# Binder edits against a Tautomerase family protein from *Parvibium lacunae*

Target, Tautomerase family protein: MMMALVRVDFHESRPPDFQEKIGEIITQVMREVLKVPDAENYVIAEAHSHTAVCHQPGVLDDAQRAQIVFIQITLNQGRTTDLKQAFYAELKQRMQEQLGVSTSAIYINLVEVDRANWAFA

Starting binder, 88 residues: SEAAEEREEARRLLALLERAARSGEKISSRELRRIFIRIFVAIAENGGPRQVFTRDELRFLVAVAEANGLSTIAQILRRLLREYFGES

A model of the two together, with the target as the first chain:
Amino acid sequence: MMMALVRVDFHESRPPDFQEKIGEIITQVMREVLKVPDAENYVIAEAHSHTAVCHQPGVLDDAQRAQIVFIQITLNQGRTTDLKQAFYAELKQRMQEQLGVSTSAIYINLVEVDRANWAFA
Amino acid sequence: SEAAEEREEARRLLALLERAARSGEKISSRELRRIFIRIFVAIAENGGPRQVFTRDELRFLVAVAEANGLSTIAQILRRLLREYFGES
């Protein structure tokens, strides 16, 4: 079972089609590099108001806050460090090439879990 | 098996890169990245780079990545050389 759950969180100033396009890119790269089938990949992409990003003053300026994209992926453990590093690099590159997102603005977190930690309908 | 199929494909892609280097044929950055992705998948699925490539073949792959400005890919390949073949 290759189940994956993805959260993508970004600023509401992104273009109207950003939500759909970023979901497609993430799904494609996860299939190609991590071998996650499209049918077992669930992506939620959400735009947020400026006030939703909470942090200490001086950590991010307003431009950085508007540009930042958070991607959290929960998936089964077992992939090598090298494969994960290749995944981060390719995902960032495609987001830059296809969506114009600065690679320094992209934050990716993989949350690796045991297969037993999933419950399905 | 899927691991063996990925290894065989990675070996074909190495040969393609070797032919391109000898002939001077240029391969786009996007195509090269996809080739290297297939190579990294093969390495991962076969339990390490020694199962797919010799030291010299991996050195060649580093050179290809560097010559084409693929700095992150080159960095990963160099780490594999250090970890599995004792290169610095």

The structures and binding effects described here are computed predictions, not measurements.

## Trial 1: E45D

The edit E45D, on the binder's helix 2, is computed to be favorable, a plain gain over the starting design. In the start, E45 came close to the target's K35 without a firm contact. D45 forms a salt bridge with it, and E2 on the binder's helix 1 gains one to the same lysine. Both side chains at 45 are acidic, so the shorter one probably just places its charge better here. How much E2 contributed is unclear. E45D was carried forward.

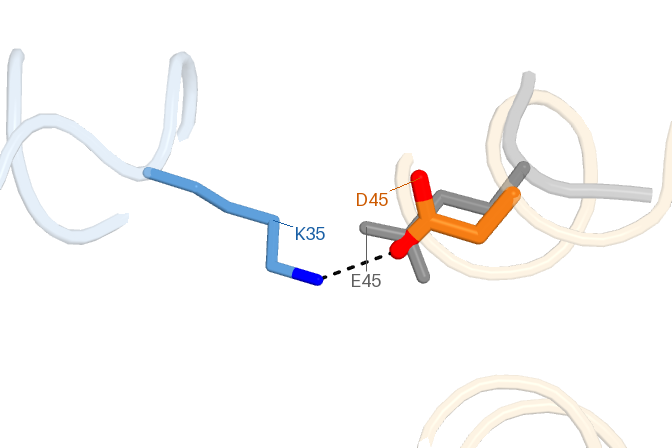
Close-up of E45D beside the target's K35, with the old side chain in gray, the new one in orange and the target in blue. Here and below, any dashes link polar atoms that lie close in one sampled model; the text counts only contacts that most of the models share.

## Trial 2: I76T

The edit I76T, on helix 4 of the binder, scores far below the running best in the predictions. I76 had been packed against the target's D82, Q85 and A86. With T76 the model gave no trustworthy placement of the binder, so there are no new contacts to compare. A likely reason is that threonine, smaller and more polar, gives up much of the greasy surface that isoleucine buried. The running best kept I76.

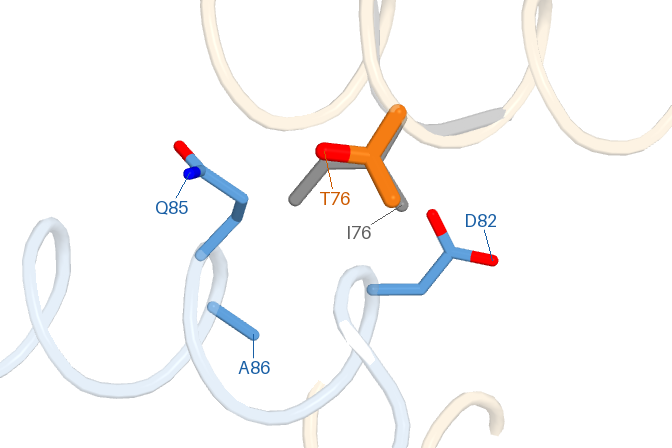
Close-up of I76T, laid onto the earlier design's pose, near the target's D82, Q85 and A86.

## Trial 3: A67K

The edit A67K, on helix 3 of the binder, is computed to be neutral, level with the running best. Neither the alanine nor the lysine makes a lasting contact with the target. The added positive charge therefore seems to have nothing on the target to work with, which fits the flat result. The edit was not carried forward, and A67 stayed.

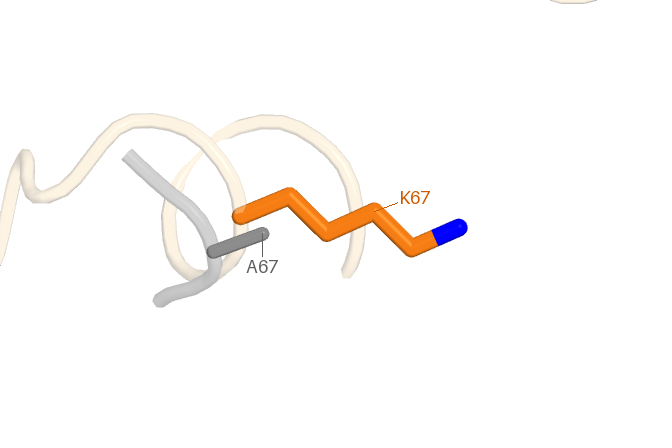
Close-up of A67K, where no target residue is near enough to be drawn.

## Trial 4: I37S

For I37S, in the middle of helix 2, the computed effect is strongly unfavorable. I37 had lain against the target's V33 and the side chain of E90. The serine variant, like I76T, came back without a dependable pose, so its contacts cannot be read. Serine is small and polar, and it probably cannot replace the hydrophobic contact that isoleucine made with V33. I37 was retained.

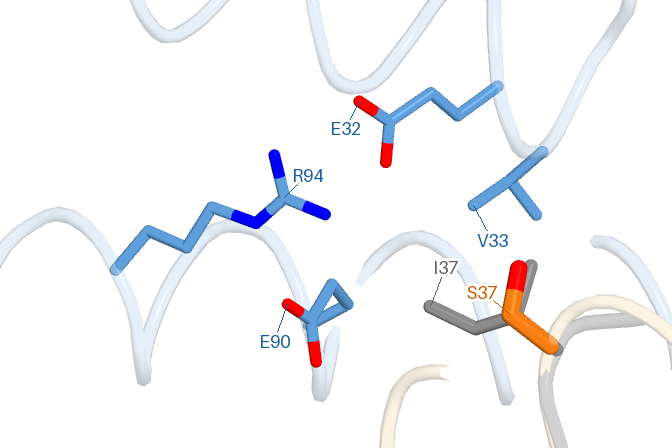
Close-up of I37S, laid onto the earlier design's pose, near the target's E32, V33, E90 and R94.

## Trial 5: E2D

The edit E2D, near the start of helix 1, scores about even with the running best by prediction. E2 had a salt bridge with the target's K35, while D2 only grazes that lysine. Losing the bridge cost nothing noticeable, perhaps because D45 and E6 also offer negative charge to K35. The running best kept E2.

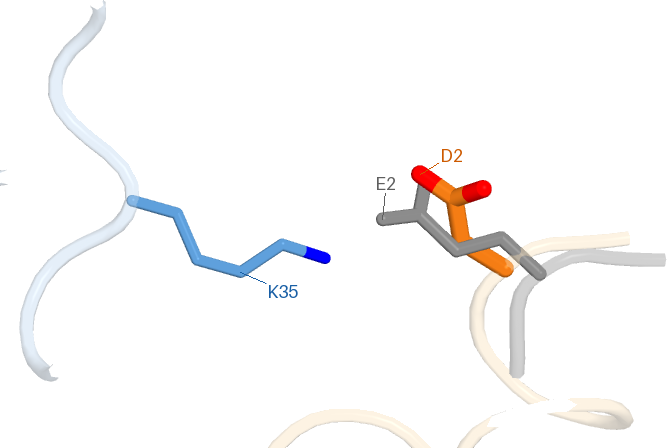
Close-up of E2D beside the target's K35.

## Trial 6: A44E

The edit A44E, on helix 2 one position before D45, scores above the running best, a plain predicted improvement. A44 had made only slight contact with the target's T80 and L83. E44 hydrogen-bonds to T80, both to its side chain and to its backbone, and also rests against T80 and L83. Elsewhere, the binder's E83 no longer sits close to the target's D82, where two negative charges had faced each other. The new polar contacts with T80 probably account for much of the gain, though the change at E83 may have helped. A44E joined E45D in the running best.

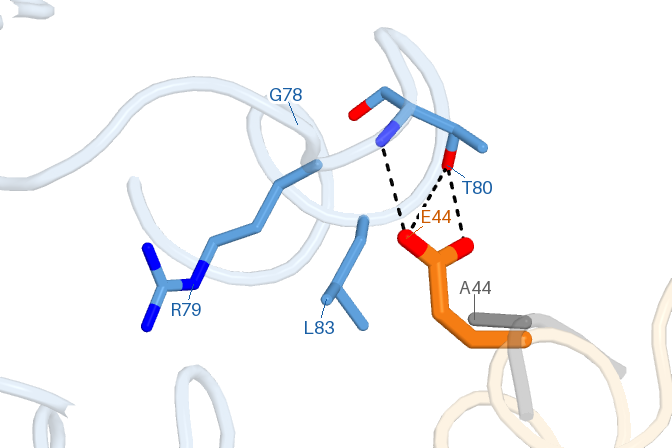
Close-up of A44E near the target's G78, R79, T80 and L83.

## Trial 7: D45N

The edit D45N, which returns to the position changed in trial 1, is computed to be unfavorable, though not drastically so. D45 held the target's K35 in a salt bridge; N45 has no steady contact with the target. The binder's R38 also ends up near K35, placing two positive charges together. Asparagine is close to aspartate in size but carries no charge, so the loss suggests that the charge itself matters here. D45 stayed in place.

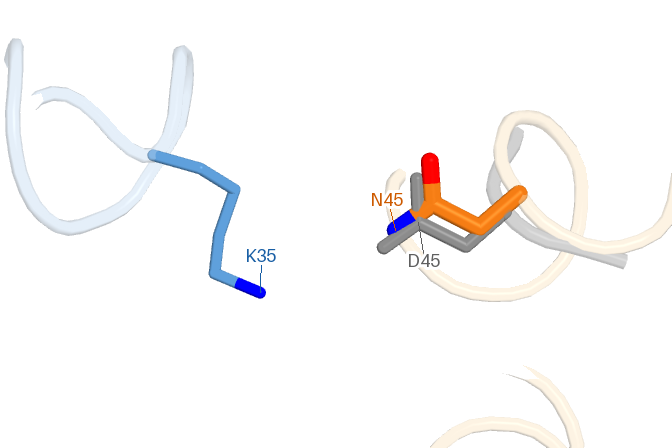
Close-up of D45N beside the target's K35.

## Trial 8: R33G

The edit R33G, on helix 2, scores far below the running best in the computed ranking. R33 had formed salt bridges with the target's E90 and E97 while lying along E90 and Q93. No reliable pose was predicted for the glycine variant. Glycine has no side chain to replace any of those contacts, and it also tends to loosen helices, so the two effects cannot be separated. R33 remained.

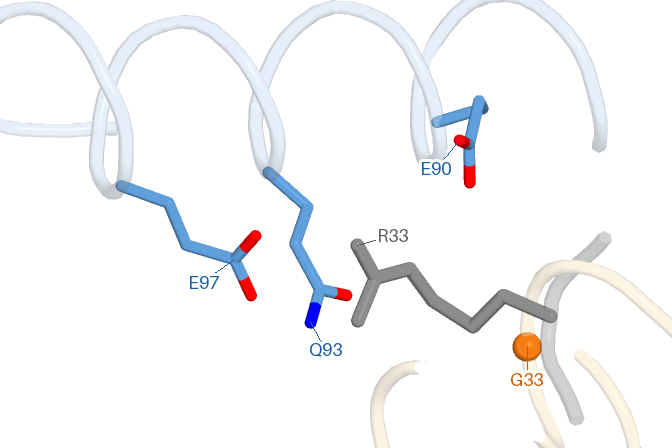
Close-up of R33G near the target's E90, Q93 and E97.

## Trial 9: E44L

The edit E44L, at the position changed in trial 6, is computed to be strongly unfavorable. E44 had hydrogen-bonded to the target's T80 and touched both T80 and L83. L44 keeps only the contact with L83. Around it, the binder's F40 picks up contacts with D82 and L83, while I76 loses its contact with Q85. The added greasy contact evidently did not make up the difference, probably because leucine cannot hydrogen-bond to T80. The running best kept E44.

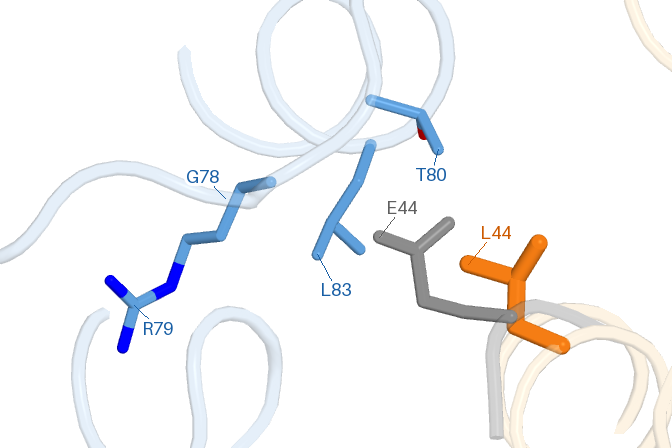
Close-up of E44L near the target's G78, R79, T80 and L83.

## Trial 10: E44D

The edit E44D, which keeps the negative charge but shortens the side chain, also scores far below the running best by prediction. D44 still hydrogen-bonds to the side chain of the target's T80, but the bond to the T80 backbone is gone, as is the packing on T80 and L83. The binder's E83 again lies near the target's D82, negative beside negative. The likely cause is reach: aspartate is shorter than glutamate. E44 was kept.

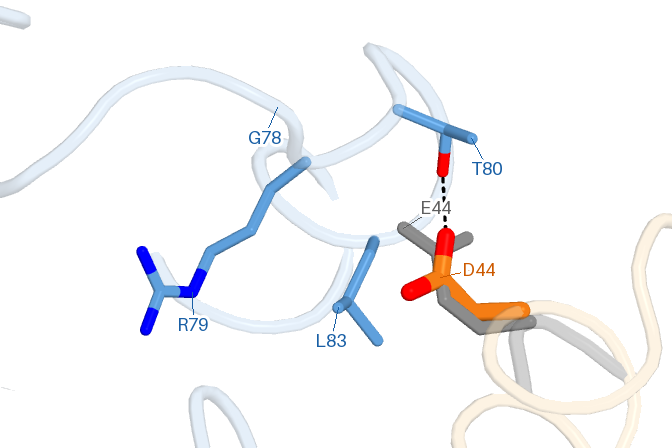
Close-up of E44D near the target's G78, R79, T80 and L83.

## Trial 11: I76V

The edit I76V, a much milder change than the threonine of trial 2, is nevertheless computed to be strongly unfavorable. I76 reached the target's D82, Q85 and A86, whereas V76 touches only D82. The binder's E83 also moves close to D82, bringing like charges together. Valine is just as hydrophobic in kind but smaller, so the missing bulk is a plausible reason. I76 stayed.

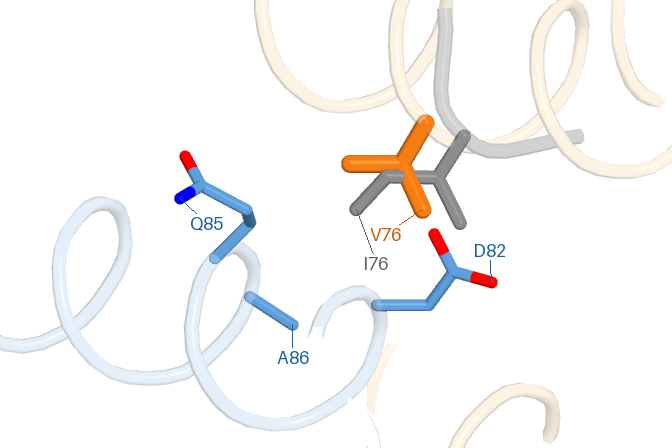
Close-up of I76V near the target's D82, Q85 and A86.

## Trial 12: F40L

The edit F40L, on helix 2, is predicted to make no real difference against the running best. F40 had packed on the target's A86; L40 hardly reaches it, and the binder's I76 loses its contact with Q85. These losses would suggest a penalty, and the contacts do not explain why none appeared. The edit was not adopted, so F40 remained.

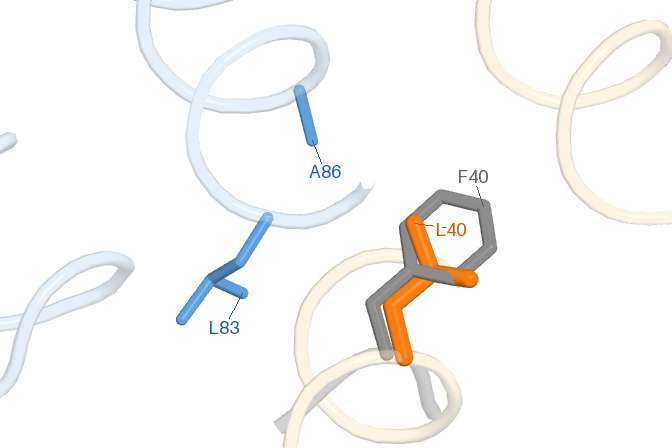
Close-up of F40L near the target's L83 and A86.

## Trial 13: D45I

The edit D45I, a third substitution at this position, scores far below the running best in the predictions. The salt bridge between D45 and the target's K35 disappears, and I45 finds no steady contact to replace it. E2 loses its own bridge to K35 as well. An uncharged, greasy side chain probably has little to offer a lysine here. D45 was retained.

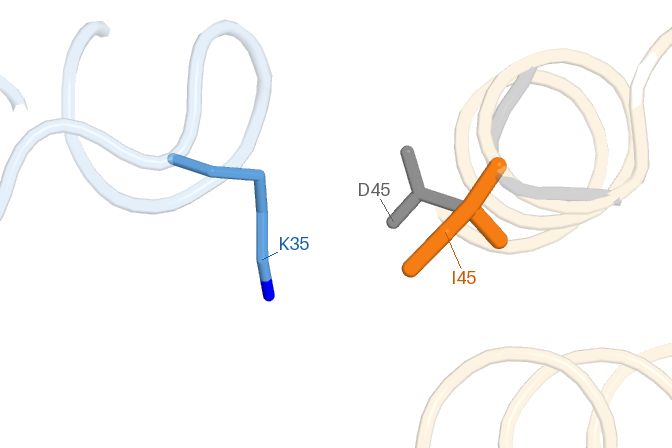
Close-up of D45I beside the target's K35.

## Trial 14: I37V

The edit I37V, gentler than the serine tried earlier at this site, is computed to be unfavorable by a plain margin. The listed contacts are unchanged: both I37 and V37 pack on the target's V33 and E90. They therefore do not explain the drop, although valine's smaller size may mean less buried surface. I37 stayed in the running best.

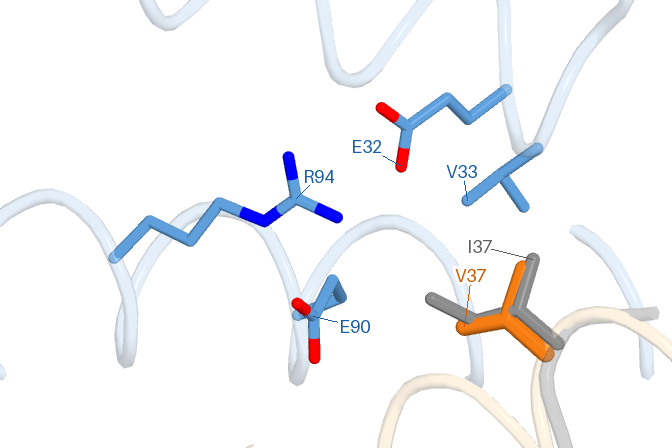
Close-up of I37V near the target's E32, V33, E90 and R94.

## Trial 15: R34L

For R34L, on helix 2, the predicted effect is strongly unfavorable. R34 sat in a mixed setting, with a salt bridge to the target's E32 but another positive charge, the target's R94, close by. L34 makes only faint contact with either, and the binder's I76 loses its contact with Q85. Removing the clash of like charges did not pay, probably because the attraction to E32 went with it. R34 was kept.

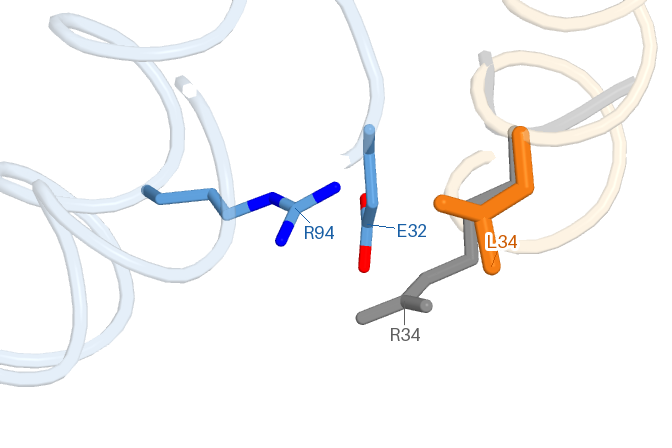
Close-up of R34L near the target's E32 and R94.

## Trial 16: D45W

The edit D45W, which puts a large aromatic residue where the aspartate was, scores far below the running best by computation. W45 does touch the target's K35, packing against it where D45 had formed a salt bridge. Contact alone was evidently not enough, and the likely reason is that tryptophan has no negative charge to pair with the lysine. D45 stayed.

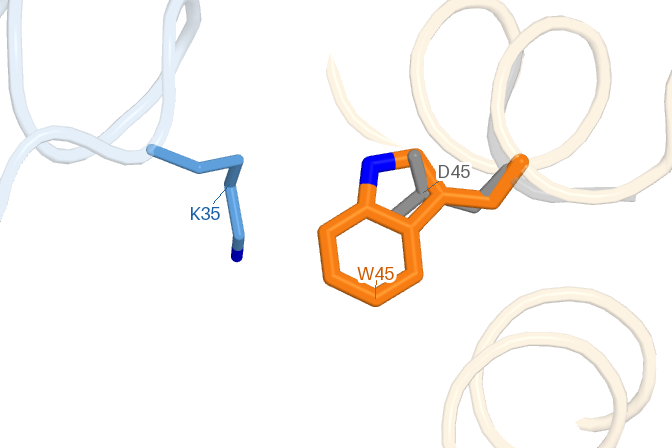
Close-up of D45W beside the target's K35.

## Trial 17: L80Q

The edit L80Q, on helix 4, is computed to be favorable, scoring plainly above the running best. L80 had only brushed against the target's D82, while Q80 forms a hydrogen bond with it. A polar side chain probably suits this charged neighbor better than a greasy one. L80Q was carried forward with E45D and A44E.

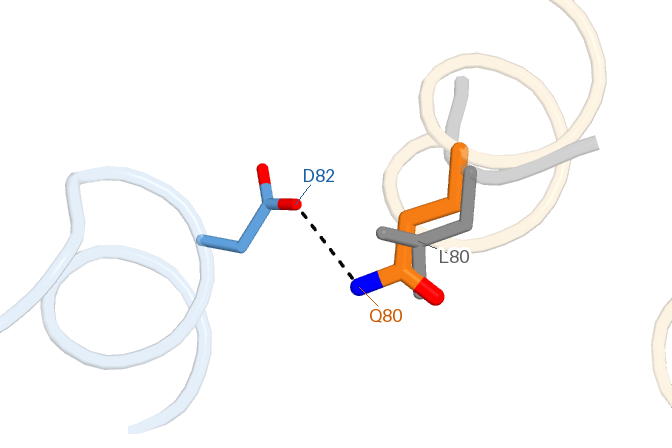
Close-up of L80Q beside the target's D82.

## The final design

The overall best is the design from trial 17, which differs from the start by A44E/E45D/L80Q and is predicted to be far better than it.

Final binder: SEAAEEREEARRLLALLERAARSGEKISSRELRRIFIRIFVAIEDNGGPRQVFTRDELRFLVAVAEANGLSTIAQILRRQLREYFGES

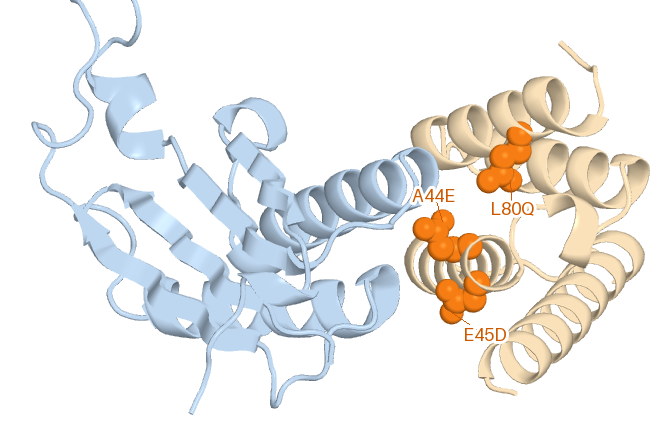
The whole final complex, with the target in pale blue, the binder in pale orange and the side chains changed from the start as orange spheres.

## What this target wants from a binder

The predictions favor a binder whose helix 2 carries most of the interface, supported by helix 4 and the start of helix 1.

The target's K35 calls for negative charge. At binder position 45, aspartate outranked glutamate, asparagine, isoleucine and tryptophan, though E2 changed its contacts alongside some of these edits. Position 2 is more forgiving, since glutamate and aspartate ranked alike.

At position 44, the long acidic side chain of glutamate is favored for reaching T80; alanine, leucine and the shorter aspartate all ranked lower. At position 80, glutamine is favored over leucine beside D82.

Positions 37 and 76 want the full bulk of isoleucine. Valine ranked lower at both, and the small polar residues fared very badly. Position 40 accepts phenylalanine or leucine.

Arginine is favored at 33 and 34, near the target's acidic E90, E97 and E32, although each was tested against only one replacement. R30 and R79 also pair with target acids, E97 and D82, but were never varied, so their value is only inferred.

The things to avoid are uncharged residues facing K35, trimmed side chains at 37 and 76, and the loss of arginines near the target's acids. Edits away from the interface, as at 67, are expected to change little.